Designing a nanobody against a MerR family regulator

The target was a MerR family transcriptional regulator from Actinomycetes, possibly a single domain of it.

Target sequence: MRTSELAALAGVTIRTLRHYHQIGLIEEPGRSPNDYREYDVRHLARLLRIIRLTELGVPLAELPEVLDDPDAAADLLDRLDEEAAAGIRRLTSRRAVIAVLRQHGAMQDLPGCSGASSRPVPAPPMIPAPPMAGPGG

Starting nanobody, numbered sequentially along its chain: QVQLQESGGGLVQAGGSLRLSCAASGSISSINVYGWYRQAPGKEREFVAAITSGGRTTYADSVKGRFTISRDNAKNTVYLQMNSLKPEDTAVYYCAVVQEGIDLKLYWGQGTQVTVSS

Modelled complex:
């Protein structure tokens, strides 16, 4: 398959694929009689591995060490999973705090403000969210 | 471990149609990419078609518009619908599967013969 076909199949730009060649993440393919690059399933498998790891947040600089070493790859995945689990725990705790605030009439006791001195603290505005300006993001 | 079994090959006259199937079995978690390759006698194995988990497809120029790759995730099966067959399509057709995971493992089928007579 040609460069454009491989890039389209993997869902990357031709520029991204050329960059991966330039930094040595992907082997140079064979050439057709017309001197075009001819990629095969091995190049596709390598490219999909690169894309999967970058989607998981792996920087390109780390990829050479993990792409060909299953033990290094396993260690990396374990680290990424623990980071994700920690994030889940933080978001779960955040939801629990929100639930408590809902039960106590929300916004009555803002952080650090409940013991404020004689000056009244304005309640947060109870304004409906403004209409979305343009396409939501 | 994944085992691949192709089926649907055979003898067909030029202009005819065949549908190839490749069923994946064994320790299958998620299949990332299915591919079809073919090898004619005395030639190197060549790319025919591929389909990703997201449903993106690509085809070799020699088969575009005649061949259609599709997948059935519930059956872990990939199909190659081959229409308007030509004698130059005569080859052993191989299924290739890249399994999802950190070790993107590549599996090959045993092949199925397709013979197109003029």
């Amino acid at each position: 398959m040609r460069t454009s076909e491989l890039a389209a199949l993997a869902g990357v730009t031709i520029r991204t694929l050329r960059h991966y060649h330039q930094i040595g993440l992907i082997e140079e393919p064979g050439r057709s009689p017309n001197d075009y690059r001819e990629y095969d399933v091995r190049h596709l498998a390598r490219l999909l591995r690169i894309i999967r790891l970058t989607e998981l947040g792996v920087p390109l600089a780390e990829l050479p060490e993990v792409l060909d070493d299953p033990d290094a790859a396993a260690d990396l995945l374990d680290r990424l999973d623990e980071e994700a689990a920690a994030g889940i725990r933080r978001l779960t705790s955040r939801r629990a705090v929100i639930a408590v605030l809902r039960q106590h009439g929300a916004m009555q006791d803002l952080p650090g403000c409940s013991g404020a001195s004689s000056r009244p603290v304005p309640a947060p505005p109870m304004i409906p969210a403004p209409p979305m300006a343009g396409p939501g993001g | 471990q994944v085992q691949l079994q192709e089926s649907g090959g055979g003898l067909v006259q030029a202009g005819g149609s065949l549908r190839l199937s490749c069923a994946a079995s064994g320790s299958i978690s998620s299949i990332n990419v299915y591919g079809w390759y073919r090898q004619a006698p005395g030639k190197e194995r060549e790319f025919v078609a591929a389909i990703t988990s997201g449903g993106r497809t690509t085809y070799a120029d020699s088969v575009k518009g005649r061949f259609t790759i599709s997948r059935d995730n519930a059956k872990n099966t990939v199909y190659l619908q081959m229409n308007s067959l030509k004698p130059e399509d005569t080859a052993v057709y191989y299924c290739a599967v890249v399994q999802e995971g950190i070790d993107l493992k590549l599996y090959w089928g045993q092949g199925t013969q397709v013979t197109v007579s003029s």

All structures and binding outcomes here were predicted from models of the complex, not measured.

Trial 1 made two changes to the binder: Asn32Tyr in CDR1, where asparagine grazed target Leu48, and Glu100Trp in CDR3, where glutamate formed a salt bridge with target Arg52. Against the starting design, the first baseline, the pair likely lost on binding. The variant could not be placed reliably. Losing the salt bridge may have hurt, as may the added bulk.

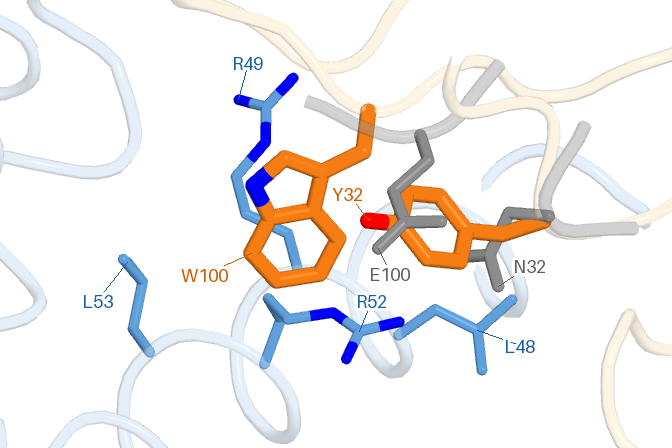
Glu100Trp and Asn32Tyr, laid onto the earlier pose near Leu48, Arg49 and Arg52, with old side chains gray, new ones orange and target residues blue. In every panel, a dashed line is a polar contact in that particular model; the text counts only contacts that most of the models share.

Trial 2 combined Asn32Trp with Thr57Phe in CDR2; the old residues brushed target Leu48 and Leu9, respectively. Predicted affinity stayed about the same, so the baseline stood. Trp32 packed against target Leu48, Arg49 and Arg52, while Phe57 remained peripheral. A large ring evidently fitted at 32, making Glu100Trp the likelier problem in trial 1.

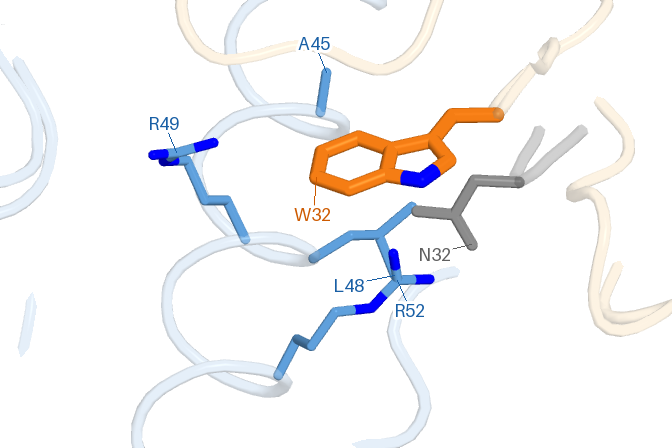
Asn32Trp beside target Ala45, Leu48, Arg49 and Arg52.

Trial 3 introduced Thr58Gly in CDR2 and Ile102Tyr in CDR3. The threonine had rested on target Leu9, and the isoleucine's backbone had hydrogen-bonded to target Arg49. According to the prediction, the variant bound far better, and it became the baseline. Tyr102 kept that bond and added packing on target Pro70 and Ala73, small nonpolar residues suited to a ring. Gly58 only skimmed target Leu9, and removing its side chain may have eased crowding.

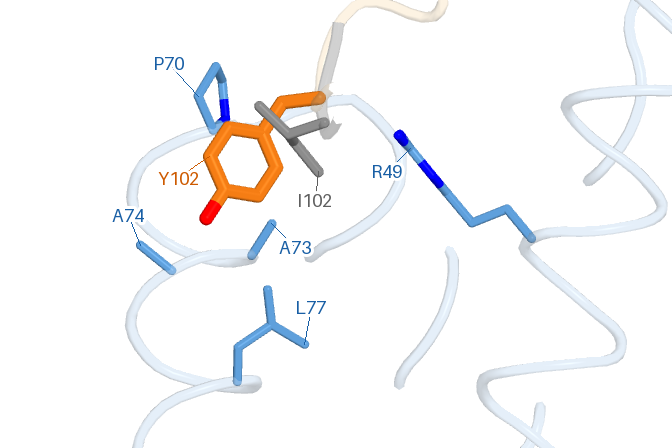
Ile102Tyr near target Arg49, Pro70 and Ala73, with the old binder laid onto the new pose.

Trial 4 tried Gly101Asp and Tyr102Ile. Both old residues bonded to target Arg49 through their backbones, and the tyrosine also covered target Pro70 and Ala73. Modelled binding persisted essentially unchanged, as did the baseline. Ile102 lost target Ala73, but both backbone bonds survived and binder Glu100 gained a salt bridge to target Arg49. Either this compensated, or Gly58 had supplied much of the earlier gain.

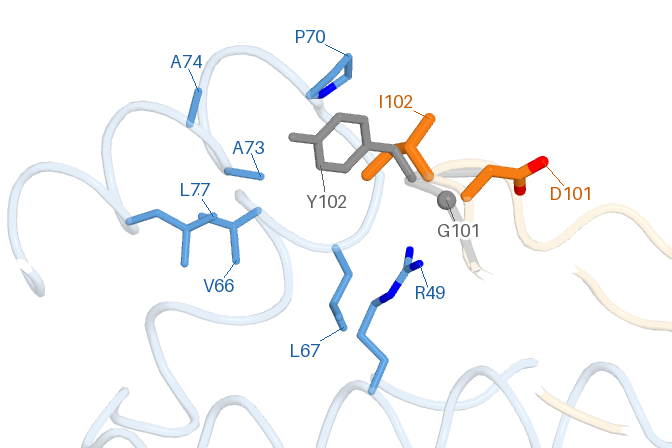
Tyr102Ile and Gly101Asp near target Arg49, Pro70 and Ala73.

Trial 5 made Gly58Leu and Tyr59Lys, at CDR2 positions that lightly touched target Leu9 and Glu5, respectively. All told, the variant was expected to bind far more weakly and was dropped. Leu58 packed on target Met1, Glu5 and Leu9, Lys59 found no lasting partner, and binder Tyr102 lost its bond to target Arg49. The leucine may have wedged the binder out of position.

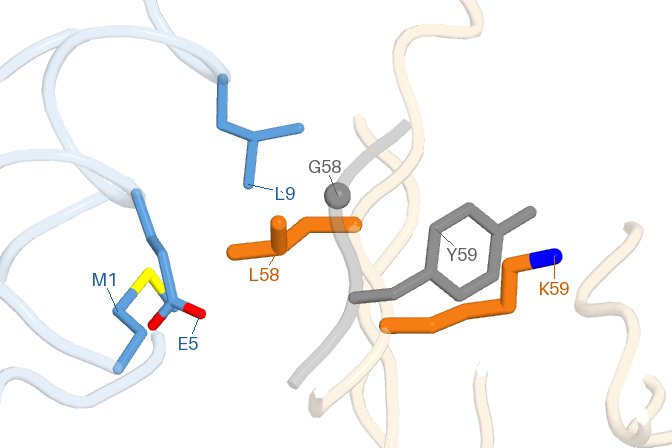
Gly58Leu and Tyr59Lys beside target Met1, Glu5 and Leu9.

Trial 6 combined Asn32Leu, Arg56Tyr, Gly101Trp and Tyr102Arg. Asn32 had lain against target Ala45, Arg56 against target Leu9 and Gly11, and the CDR3 pair had held target Arg49. Against the baseline, the set likely lost on binding and was discarded. Leu32 broadened its packing and Tyr56 kept the old contacts, but both backbone bonds from 101 and 102 vanished, and Arg102 disengaged. Disturbing CDR3 was a plausible cause.

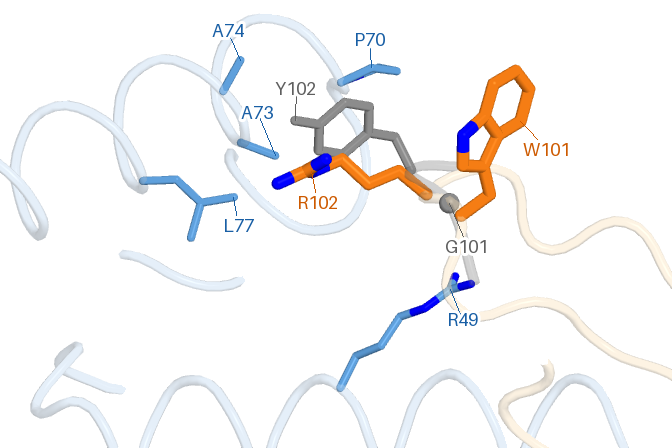
Tyr102Arg and Gly101Trp near target Arg49, Pro70 and Ala73.

Trial 7 paired Arg56Tyr, beside target Leu9 and Gly11, with Tyr102Asn, replacing the residue that spanned target Arg49, Pro70 and Ala73. Predicted affinity went down, and the baseline stayed. Tyr56 again preserved its contacts, whereas Asn102 kept only target Pro70. A short polar side chain probably suited this patch poorly, though Tyr56 could have contributed.

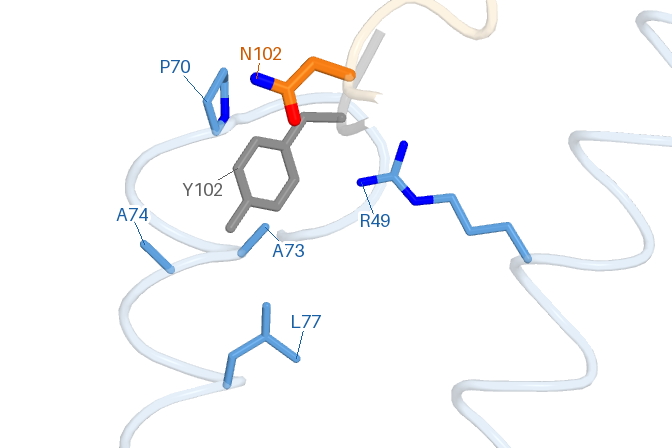
Tyr102Asn near target Arg49, Pro70 and Ala73.

Trial 8 applied Gly101Asp and Tyr102Lys to the two residues bonded to target Arg49. According to the prediction, the variant bound much like the baseline, which was retained. Both bonds held, Lys102 packed on target Pro70, and binder Glu100 again paired with target Arg49. The backbones of binder Asp103 and Leu104 also bonded to target Arg42. With Asp101 alongside, the ring seemed dispensable.

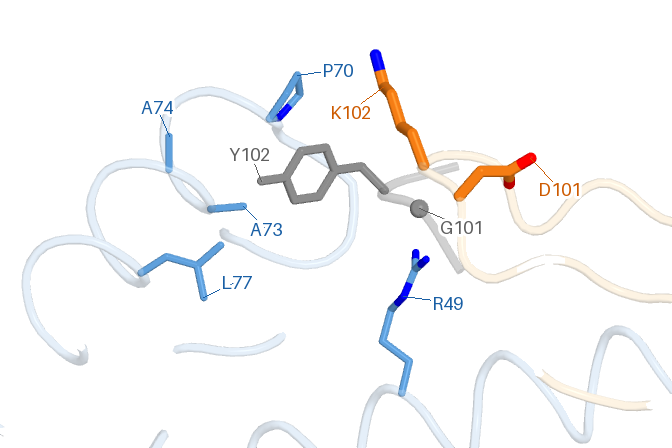
Tyr102Lys and Gly101Asp near target Arg49, Pro70 and Ala73.

Trial 9 made Gly58Asn, next to target Leu9, and Leu106Phe in CDR3, where leucine leaned on target Arg42. Modelled binding deteriorated sharply, and neither change was kept. No dependable arrangement emerged, so contacts offered no explanation, but once again a side chain at 58 accompanied a large loss.

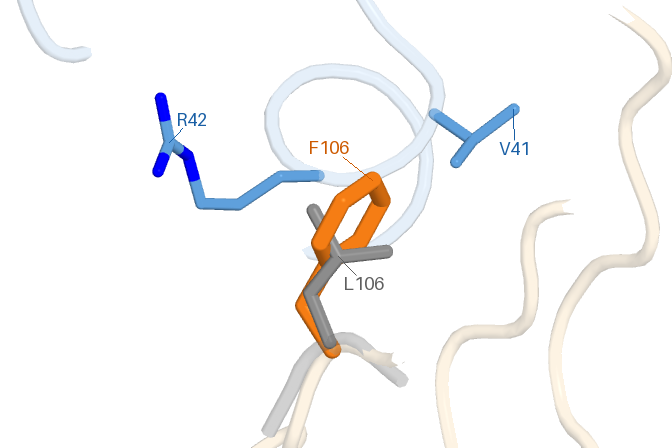
Leu106Phe beside target Val41 and Arg42.

Trial 10 introduced Thr57Ala and Asp103Gly. The threonine had grazed target Leu9, and the aspartate had no consistent partner. All told, the variant was predicted to bind more strongly and became the baseline. The new residues made only glancing contacts, but in the binder's framework Tyr37 gained a hydrogen bond to target Asp40, and Phe47 packed on target Asp40 and Val41. Smaller side chains may have let the framework settle closer, although some packing elsewhere was lost.

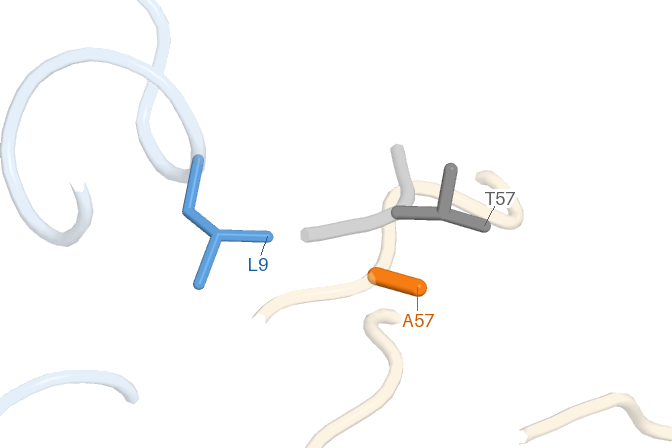
Thr57Ala beside target Leu9.

Trial 11 tried Asn32Asp and Leu106Glu. Asn32 had packed on target Ala45 and hydrogen-bonded to its backbone, while Leu106 lay on target Arg42. Against the baseline, the pair likely lost by a wide margin and was set aside. Asp32 formed salt bridges with target Arg49 and Arg52, and Glu106 sat near the like-charged target Asp40. The binder shifted and lost its framework contacts with that aspartate. Since aspartate cannot donate asparagine's hydrogen bond, the new charge pairs may have drawn it into a poorer position.

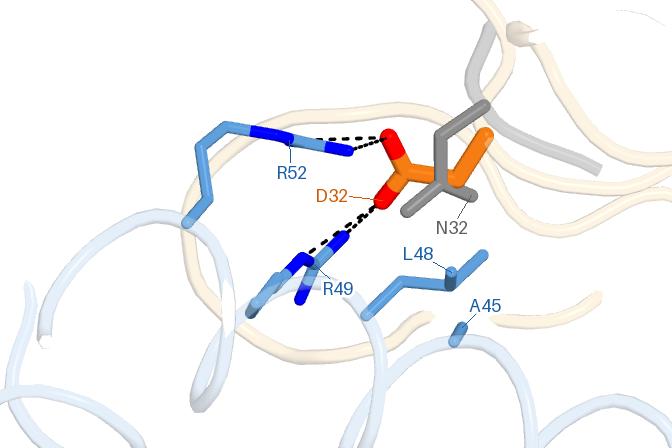
Asn32Asp near target Ala45, Arg49 and Arg52.

Trial 12 combined Gly58Ile, where glycine skimmed target Glu5 and Leu9, with Gly101Asp, at a backbone bond to target Arg49. Predicted affinity fell steeply, leaving the baseline in place. Asp101 kept its bond and Ile58 packed on target Met1, Glu5 and Leu9, but the framework contacts gained in trial 10 disappeared. Asp101 had been tolerated twice, so suspicion fell on bulk at 58.

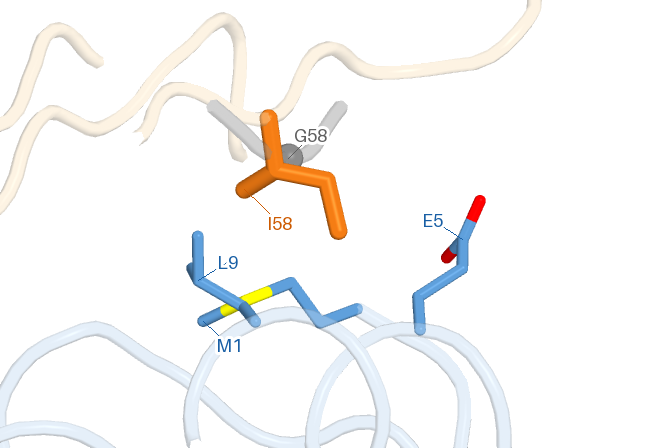
Gly58Ile beside target Met1, Glu5 and Leu9.

Trial 13 made Val33Thr, Ala50His, Arg56His and Gly101Leu. Val33 had nestled against target Val41, Leu44 and Ala45, with Ala50 at that patch's edge; Arg56 and Gly101 had hydrogen-bonded to target Leu9 and Arg49, respectively. According to the prediction, the variant bound far worse, and it was dropped. Its placement was uncertain. Polar groups facing a hydrophobic patch were one possible cause, but no change could be singled out.

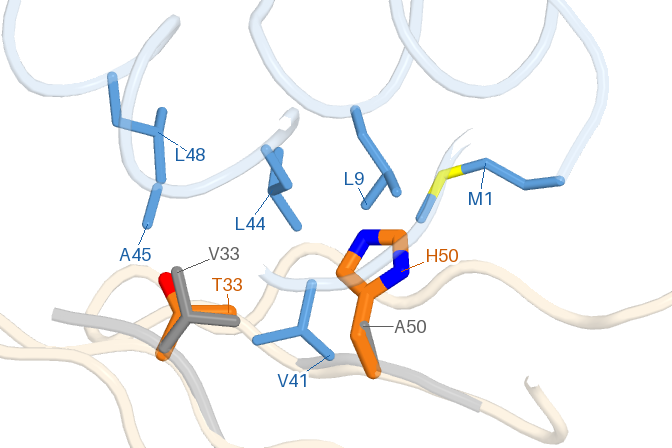
Val33Thr and Ala50His, laid onto the earlier pose near target Val41, Leu44 and Ala45.

Trial 14 paired Gly58Thr, near target Glu5 and Leu9, with Tyr102Glu, whose tyrosine now bonded to target Arg49 and covered target Pro70, Ala74 and Leu77. Modelled binding deteriorated greatly, so the baseline remained. Thr58 packed on target Met1 and Leu9, the same framework contacts vanished as with Ile58, and Glu102 made no stable contact. Crowding at 58 and an acid facing a nonpolar patch may both have hurt.

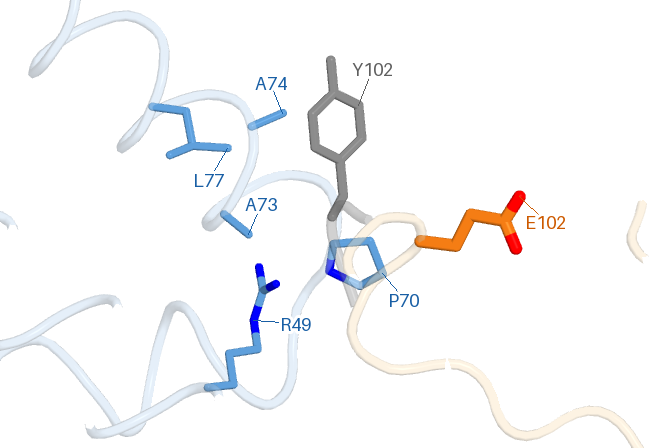
Tyr102Glu near target Arg49, Pro70, Ala74 and Leu77.

Trial 15 combined Ser29Phe, Arg56Ser, Lys105Arg and Leu106Glu. Ser29 and Lys105 had no regular partners, Arg56 packed on target Leu9 and bonded to its backbone, and Leu106 rested on target Arg42. All told, the variant was expected to bind more strongly and became the baseline. Phe29 and Arg105 stayed unengaged, Ser56 merely brushed target Leu9, and Glu106 packed on target Arg42. These contacts did not explain the gain, but tolerance of Glu106 pointed toward Asn32Asp as the trouble in trial 11.

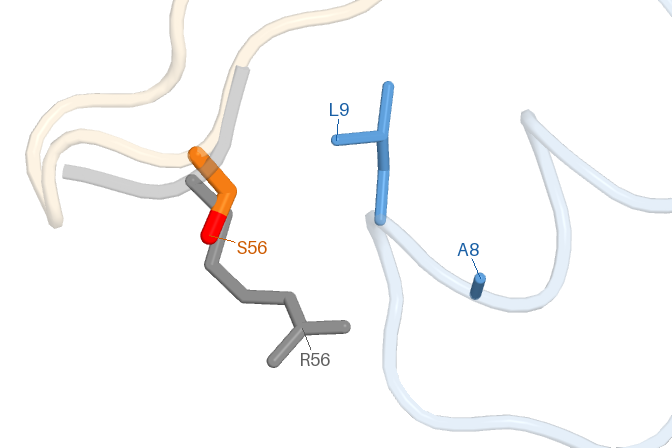
Arg56Ser beside target Ala8 and Leu9.

This design was the best overall, predicted to bind far better than the start through a confidently modelled interface. It carried Ser29Phe, Arg56Ser, Thr57Ala, Thr58Gly, Ile102Tyr, Asp103Gly, Lys105Arg and Leu106Glu.

Final sequence: QVQLQESGGGLVQAGGSLRLSCAASGSIFSINVYGWYRQAPGKEREFVAAITSGGSAGYADSVKGRFTISRDNAKNTVYLQMNSLKPEDTAVYYCAVVQEGYGLREYWGQGTQVTVSS

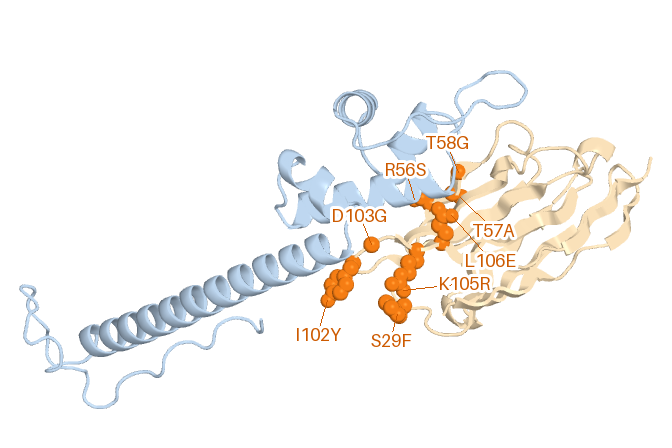
The final complex, with the target pale blue, the binder pale orange and side chains differing from the start as orange spheres.

The predictions favored nonpolar and aromatic side chains around the target's Val41, Leu44 and Ala45 helix, supplied by binder Val33, Tyr37, Phe47, Val98 and Leu104. Binder Tyr37 and Asn32 added hydrogen bonds to target Asp40 and Ala45, and binder Asp61 and Lys64 paired with target Arg2 and Glu5. Target Arg49 and Arg52 were well served by an acid at binder position 100, with the backbones of 101 and 102 holding the former. Tyrosine at 102 suited target Pro70, Ala74 and Leu77, though isoleucine or lysine did about as well alongside Asp101.

The most consistent preference was for glycine at binder position 58, as every variant restoring a side chain there was predicted to bind far worse. The models also argued against aspartate at 32, polar replacements at 33 and 50, bulky residues at 100 or 101, and asparagine, arginine or glutamate at 102. Because changes always came in groups, each of these preferences remained an inference.